Scientist: The target is PTS lactose/cellobiose transporter subunit IIA from Holdemania: MTAEQLEEICFQIITYAGEARSCFIEALRHAKDADKTKARALLAEGNQHLIEAEKVHMQLIQREANDEPVEIKMILMHAEDLMMSADTIHILIEELIPLL

The starting binder is a nanobody: EVQLVESGGGLVQPGGSLRLSCAASGFTFSRAWMSWVRQAPGKGLEWIGRISALGRTSYNPSLKSLVTISRDNSKNTLYLQMNSLRAEDTATYYCARLPLELAGYGYDDISVLDYWGQGTTVTVSS

In silico complex, binder last:
């Protein structure tokens, strides 16, 4: 994998995961204001972004499975941690909203 | 080389509106997360808000009702719309870039912004 290809993949993961994370946090804020319709819409929007991030992330997994080396850089570490942060927040907020 | 150039500042009356522009060059603007920051005379820097590469915004809660951040990727331009301006909104307004390695976590910390414009001055006075 070229450095340029890795940067493009990391950019896409960061973008989609960041959008997802923002949607989930915003969903909680609307649920706290008793606007559960808007909260559910934001959860759905965030989940679509997270799905896109996961699709792009699969490209890295497939390359390693095919014995293609992936160089670890700070941008890749950020992409990984942001995607896991978005996934974790999604799970927590889905559990929290029905309790509000 | 990365360049950010703000424009659109000037004298405006209280209650007025103003739109600032930030022209970007030397990097892929459509991939960048961008922020607006201001500094009133004799005061510290105040974070105004941020816009993601896809256009999602986050604002300083104290300024949320006064400002709107937008972007036009086809023109490599970031915008700040300000409404109902008050004398306390007199400041130098800066656009700045958030490095991609820190994007997405909702940082409100201006210390992580890597490139700054020279600023444009807004004076709100009768």
């Amino acid at each position: 994998m070229t450095a340029e290809q890795l940067e493009e993949i990391c950019f896409q993961i960061i973008t989609y995961a960041g959008e997802a994370r923002s949607c989930f946090i915003e969903a909680l804020r609307h649920a706290k204001d008793a606007d559960k319709t808007k909260a559910r819409a934001l959860l759905a929007e965030g989940n679509q972004h997270l799905i896109e991030a996961e699709k792009v992330h699969m490209q890295l997994i497939q390359r390693e499975a095919n014995d293609e080396p992936v160089e670890i850089k700070m941008i890749l570490m950020h992409a990984e941690d942001l995607m896991m942060s978005a996934d974790t927040i999604h799970i927590l907020i889905e559990e929290l909203i029905p309790l509000l | 080389e990365v360049q950010l150039v703000e424009s659109g500042g000037g004298l405006v009356q209280p209650g007025g509106s103003l739109r600032l522009s930030c022209a970007a060059s030397g990097f892929t603007f459509s991939r960048a997360w961008m922020s607006w920051v201001r500094q009133a005379p004799g005061k510290g820097l105040e974070w105004i808000g941020r816009i993601s590469a896809l256009g999602r915004t986050s604002y300083n809660p104290s300024l949320k009702s006064l400002v709107t951040i937008s972007r036009d990727n086809s023109k490599n331009t970031l915008y700040l719309q300000m409404n109902s301006l008050r004398a306390e909104d007199t400041a130098t307004y800066y656009c700045a870039r958030l490095p991609l390695e820190l994007a997405g976590y909702g940082y409100d910390d201006i210390s992580v912004l890597d490139y700054w414009g020279q600023g444009t001055t807004v004076t709100v006075s009768s």

Where does it sit?

Colleague: Every structure and outcome here is computed, with no binding measured. Numbering runs sequentially along each chain. The site is helical: CDR1 meets target Glu8, Phe11 and Gly18, CDR2 reaches the target's acidic Glu19, Glu26 and Glu45, and CDR3 covers target Ile14, Ile75, His78 and Leu82.

Scientist: What about Ala103Met/Tyr105Arg in CDR3? Ala103's backbone hydrogen-bonds to target His78. Tyr105 lies against target Arg21, His78, Asp81 and Leu82, hydrogen-bonding to Asp81 and the Leu82 backbone.

Colleague: It ranks level with the start, which remains our reference, the best design so far. The candidate has no reliable pose, so contacts cannot explain the tie.

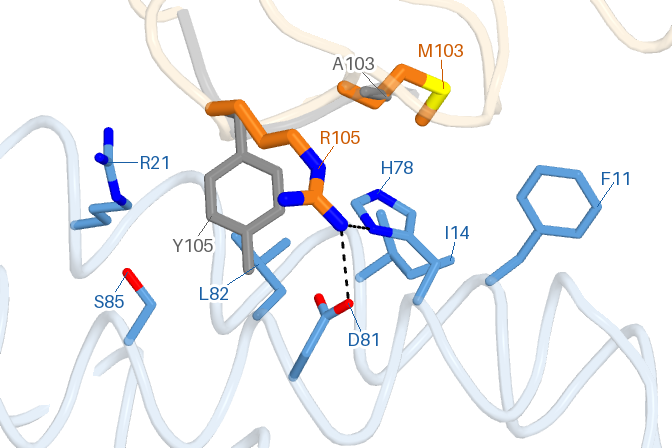
Ala103Met/Tyr105Arg near target His78, Asp81 and Leu82, with old side chains gray, new ones orange and target residues blue. Only one of the repeated predictions is pictured each time, with dashes for its possible hydrogen bonds; the text follows the consensus of the predictions, so the two can differ.

Scientist: And Glu101Thr/Tyr105Trp? Besides that tyrosine, it replaces a CDR3 glutamate that touches target Ile75 and bonds through its backbone to His78.

Colleague: Predicted binding is about unchanged, and the reference stays. Where the new side chains settle is uncertain.

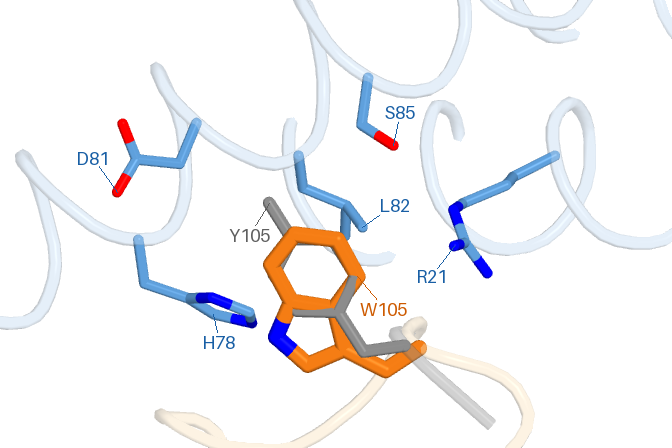
Tyr105Trp near target Arg21, His78, Asp81 and Leu82.

Scientist: Trp33Asp/Glu101Tyr changes the same glutamate, plus the CDR1 tryptophan resting on target Gly18.

Colleague: That ranks worse, with no dependable placement. A large ring can cover the helix surface that glycine leaves exposed, and aspartate probably cannot, but either mutation could be responsible.

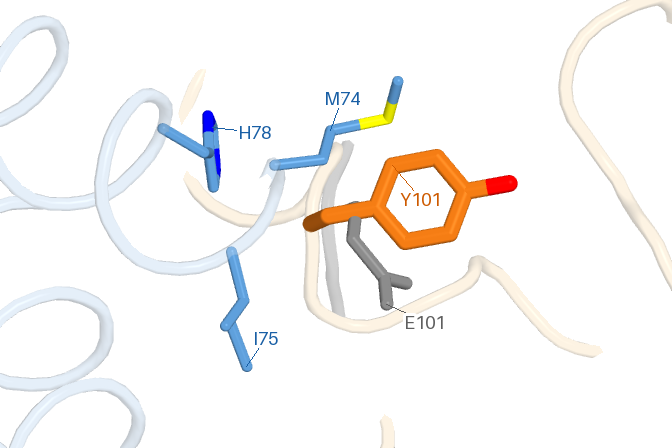
Glu101Tyr near target Met74, Ile75 and His78.

Scientist: How about Arg56His/Gly104Lys? In CDR2, Arg56 forms salt bridges with target Glu19, Glu26 and Glu45 and touches Cys23. In CDR3, Gly104 grazes target Gly18, Arg21 and Leu82.

Colleague: The modelled interaction gets weaker, and the pose is unresolved. Histidine, shorter and mostly neutral, may serve the acidic patch poorly, while lysine may crowd or repel target Arg21.

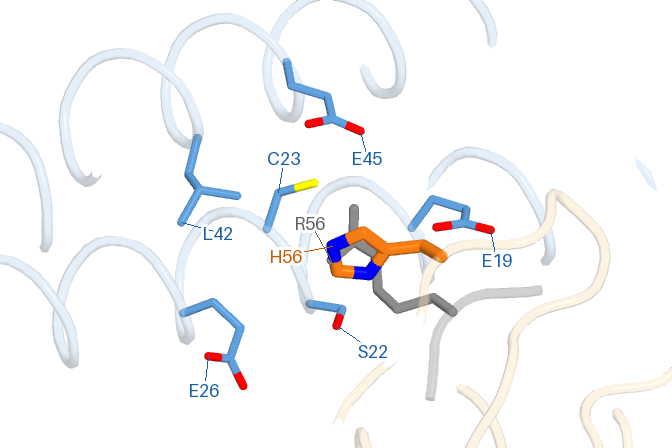
Arg56His near target Glu19, Glu26 and Glu45.

Scientist: What does Ser52Tyr/Gly55His do in CDR2? Ser52 hydrogen-bonds to target Glu19, which Gly55 only brushes.

Colleague: It scores alongside the reference. Tyr52 lies against target Gly18, Glu19 and Ser22 without the hydrogen bond, and His55 stays peripheral. Elsewhere, binder Trp33 gains target Ile14, while binder Tyr105 loses packing against target Arg21 and Leu82. Such gains and losses may cancel.

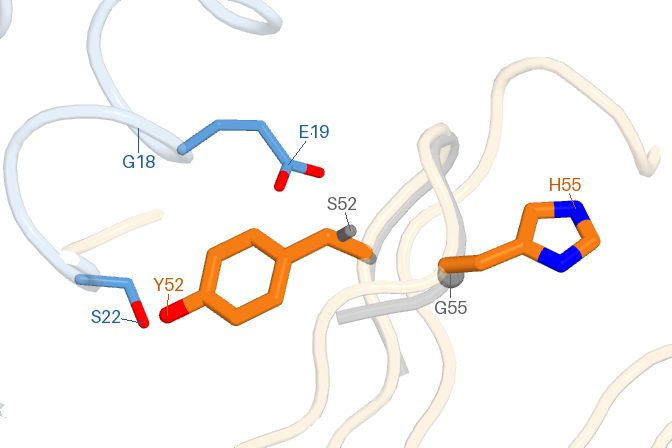
Ser52Tyr/Gly55His near target Gly18, Glu19 and Ser22.

Scientist: And Leu102Phe/Ser111Gly in CDR3? Leu102 skims target His78, and Ser111 makes no lasting contact.

Colleague: The ranking hardly moves. Phe102 also just skims that histidine, so the ring seems to find little to grip.

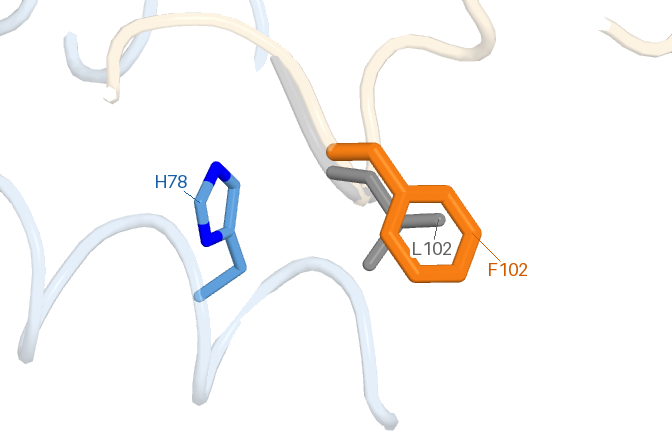
Leu102Phe beside target His78.

Scientist: Ser52Arg/Leu54Lys replaces the serine bonded to target Glu19 and the CDR2 leucine resting on target Thr15.

Colleague: Predicted binding is weaker, with no trustworthy pose. Positive charge near an acidic patch is apparently not enough; the long side chains may fit badly or sacrifice leucine's packing.

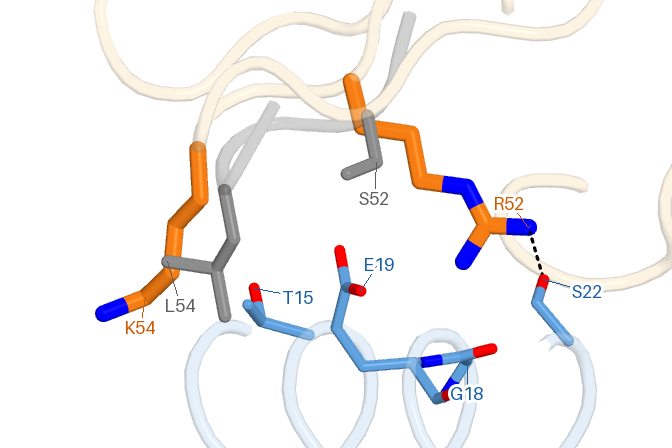
Ser52Arg/Leu54Lys near target Thr15, Gly18, Glu19 and Ser22.

Scientist: Arg56Asn/Glu101Gly removes the salt-bridging arginine and the side chain against target Ile75. How does it fare?

Colleague: It scores below the reference, and its geometry is uncertain. Asparagine cannot form salt bridges, and glycine may loosen CDR3; either could account for the drop.

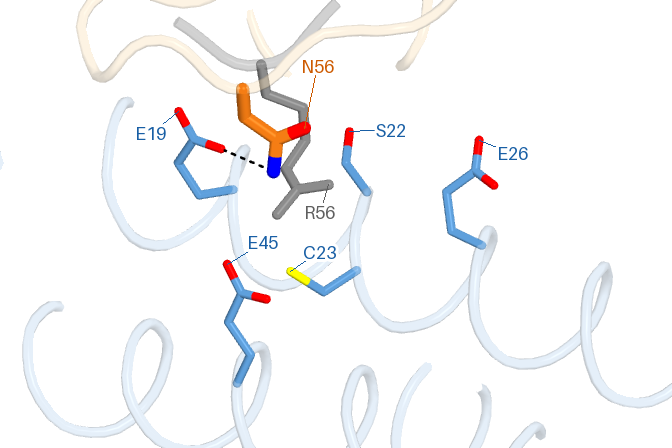
Arg56Asn near target Glu19, Glu26 and Glu45.

Scientist: What about Thr28Lys/Leu102Phe? Thr28 in CDR1 has no stable contact, and Leu102 lightly touches target His78.

Colleague: This ranks higher and becomes the reference, carrying both mutations forward. Lys28 forms a salt bridge with target Glu4, while Phe102 remains marginal. Since Leu102Phe appeared earlier in a tie, the bridge is the likelier cause, though no candidate isolates it.

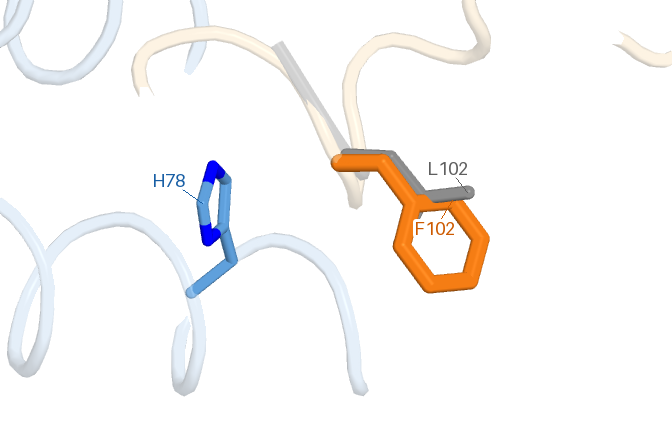
Leu102Phe next to target His78.

Scientist: On that background, Leu98Glu/Tyr105Phe? Leu98 in CDR3 has no regular target partner, while Tyr105 still packs around target His78 and hydrogen-bonds to Asp81 and Leu82.

Colleague: It ranks about equal, so neither is kept. Glu98 stays unengaged. Phe105 loses the hydrogen bonds but contacts target His78, Asp81, Leu82 and Ser85. New bonds from binder Arg50 and Tyr107 to target Ser22 and Arg29, respectively, may compensate.

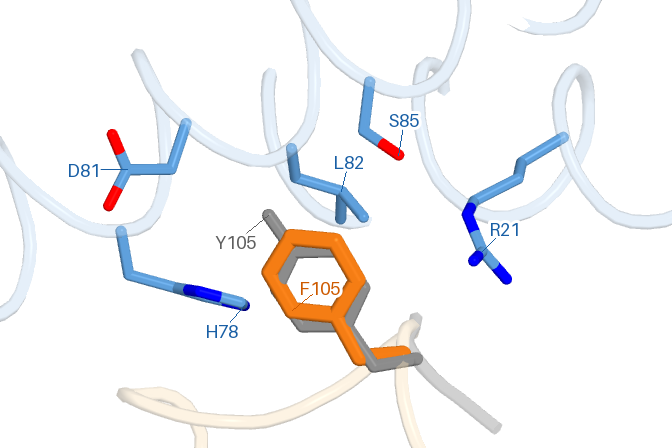
Tyr105Phe near target His78, Asp81, Leu82 and Ser85.

Scientist: And Ala53Asp/Arg56Tyr in CDR2? Ala53 sits against target Phe11, and Arg56 pairs with the target's glutamates.

Colleague: It ranks lower and cannot be placed reliably. Plausibly, a carboxylate is unwelcome beside the nonpolar ring, and tyrosine leaves the acidic patch without its countercharge.

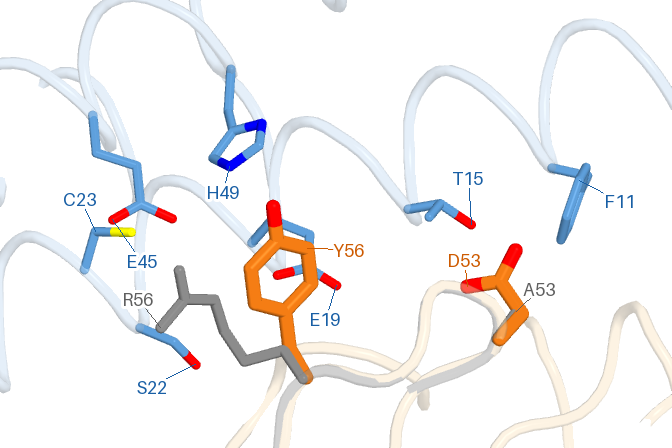
Ala53Asp/Arg56Tyr laid onto the reference's pose, near target Phe11, Glu19 and Glu45.

Scientist: Ser52Met/Phe102Gln changes the hydrogen-bond partner of target Glu19 and the ring brushing target His78.

Colleague: The modelled interaction holds steady, and the reference stands. Met52 leans on target Glu19 and Ser22, Gln102 remains peripheral, and binder Ala53 loses target Phe11. New packing may offset the lost contacts.

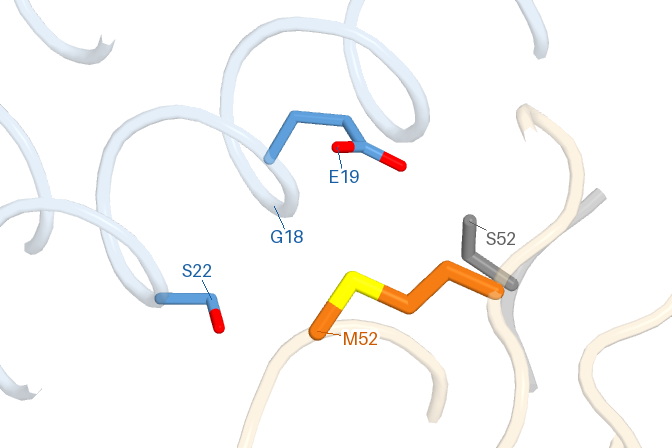
Ser52Met near target Gly18, Glu19 and Ser22.

Scientist: What of Ser30Gln/Tyr105Asn? Ser30 in CDR1 grazes target Phe11, and Tyr105 spans target Arg21, His78, Asp81 and Leu82.

Colleague: It scores about the same. Gln30 stays marginal, Asn105 makes only a backbone hydrogen bond with target Arg21, and binder Arg31 adds packing against target Glu8. The tyrosine seems less essential than its contacts suggest.

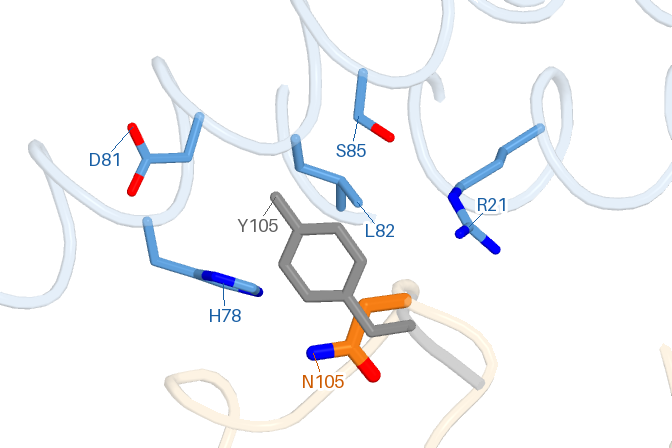
Tyr105Asn near target Arg21, His78, Asp81 and Leu82.

Scientist: And Leu54Phe/Glu101Leu? In this reference, Leu54 touches target Thr15, Tyr16 and Glu19, and Glu101 touches target Met74 and Ile75.

Colleague: Predicted binding is far stronger, making this the reference. Both positions keep those neighbours, with Phe54 adding target Phe11 and Leu101 adding target His78. Binder Trp33 gains a hydrogen bond to target Thr15, although binder Arg56 loses its bridge to target Glu19 and binder Tyr105 sheds some contacts. The ring probably covers more helix, and leucine probably suits nonpolar neighbours better than glutamate, but their shares cannot be separated.

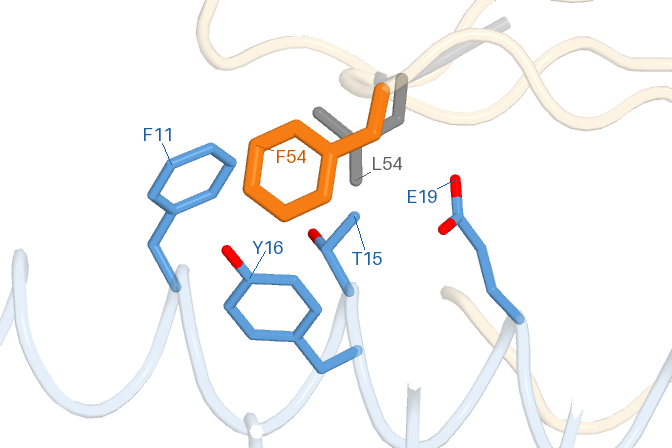
Leu54Phe near target Phe11, Thr15, Tyr16 and Glu19.

Scientist: How about Phe29Ile/Ser58Tyr? Phe29 in CDR1 has no persistent target contact, and Ser58 in CDR2 just reaches target Ser22.

Colleague: It ranks better, and both mutations join the reference. Ile29 stays off the target, while Tyr58 lies across target Ser22 and Glu26 and hydrogen-bonds to Arg29. Binder Arg50, Phe54 and Pro61 gain contacts with target Ser22, Gln12 and Arg29, respectively. The wider footprint may explain it, though Ile29 could contribute indirectly.

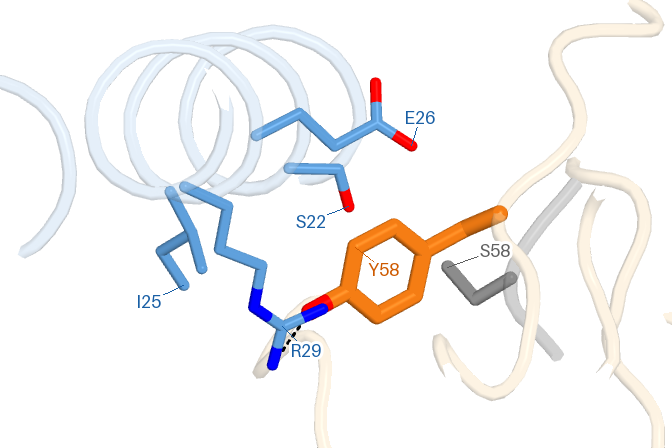
Ser58Tyr near target Ser22, Ile25, Glu26 and Arg29.

Scientist: And Leu100Tyr/Tyr105Trp in CDR3? Leu100 nestles among target Phe11, Ile14 and Ile75. Tyr105 touches target His78 and Leu82 and bonds to Asp81.

Colleague: It scores far below the reference, with no reliable pose. Tyrosine may be too bulky and polar for leucine's hydrophobic niche. Tyr105Trp appeared earlier in a tie, which casts suspicion on position 100, but the background differed.

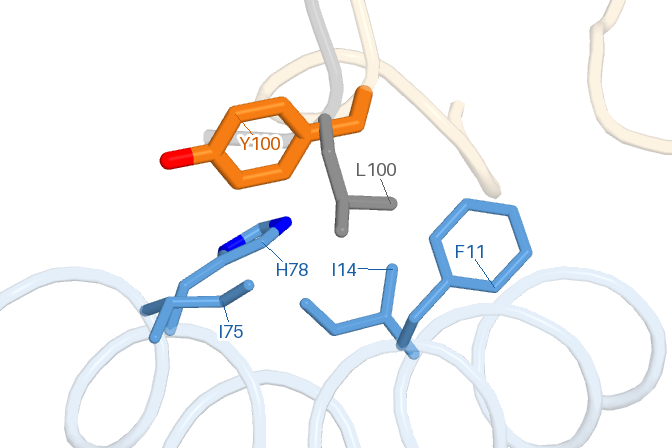
Leu100Tyr near target Phe11, Ile14, Ile75 and His78.

Scientist: Which design is best overall?

Colleague: The one carrying Thr28Lys/Phe29Ile/Leu54Phe/Ser58Tyr/Glu101Leu/Leu102Phe, which ranks far above the start: EVQLVESGGGLVQPGGSLRLSCAASGFKISRAWMSWVRQAPGKGLEWIGRISAFGRTYYNPSLKSLVTISRDNSKNTLYLQMNSLRAEDTATYYCARLPLLFAGYGYDDISVLDYWGQGTTVTVSS

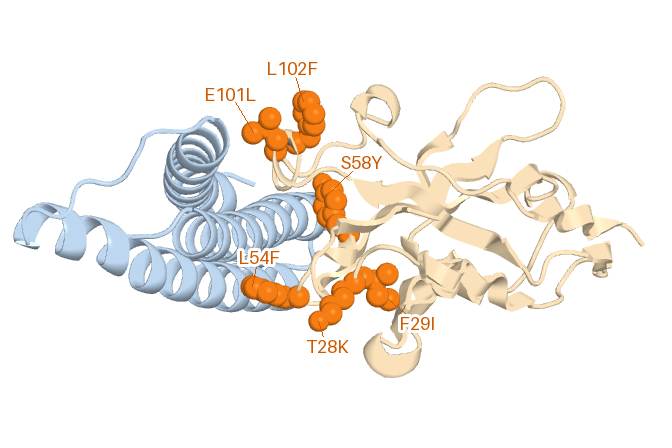
The final complex, with the target pale blue, the binder pale orange and side chains that differ from the start as orange spheres.

Scientist: So what does this target want from a binder?

Colleague: The predictions favor nonpolar coverage: aromatic Phe54 along target Phe11, Thr15 and Tyr16, and leucines at binder positions 100 and 101 around target Ile75. They also favor keeping broad Trp33 over target Gly18 and small Ala53 beside target Phe11. Around these, they favor Arg56 facing the target's acidic patch, Tyr58 reaching target Arg29, and probably Lys28 near target Glu4.

Binder positions 102 and 105 appear tolerant, as does 52 toward uncharged residues. The predictions argue against replacing Arg56, putting tyrosine at 100, or introducing charge at 33, 52 to 54, or 104. Because the mutations come in pairs, each single-position preference remains an inference.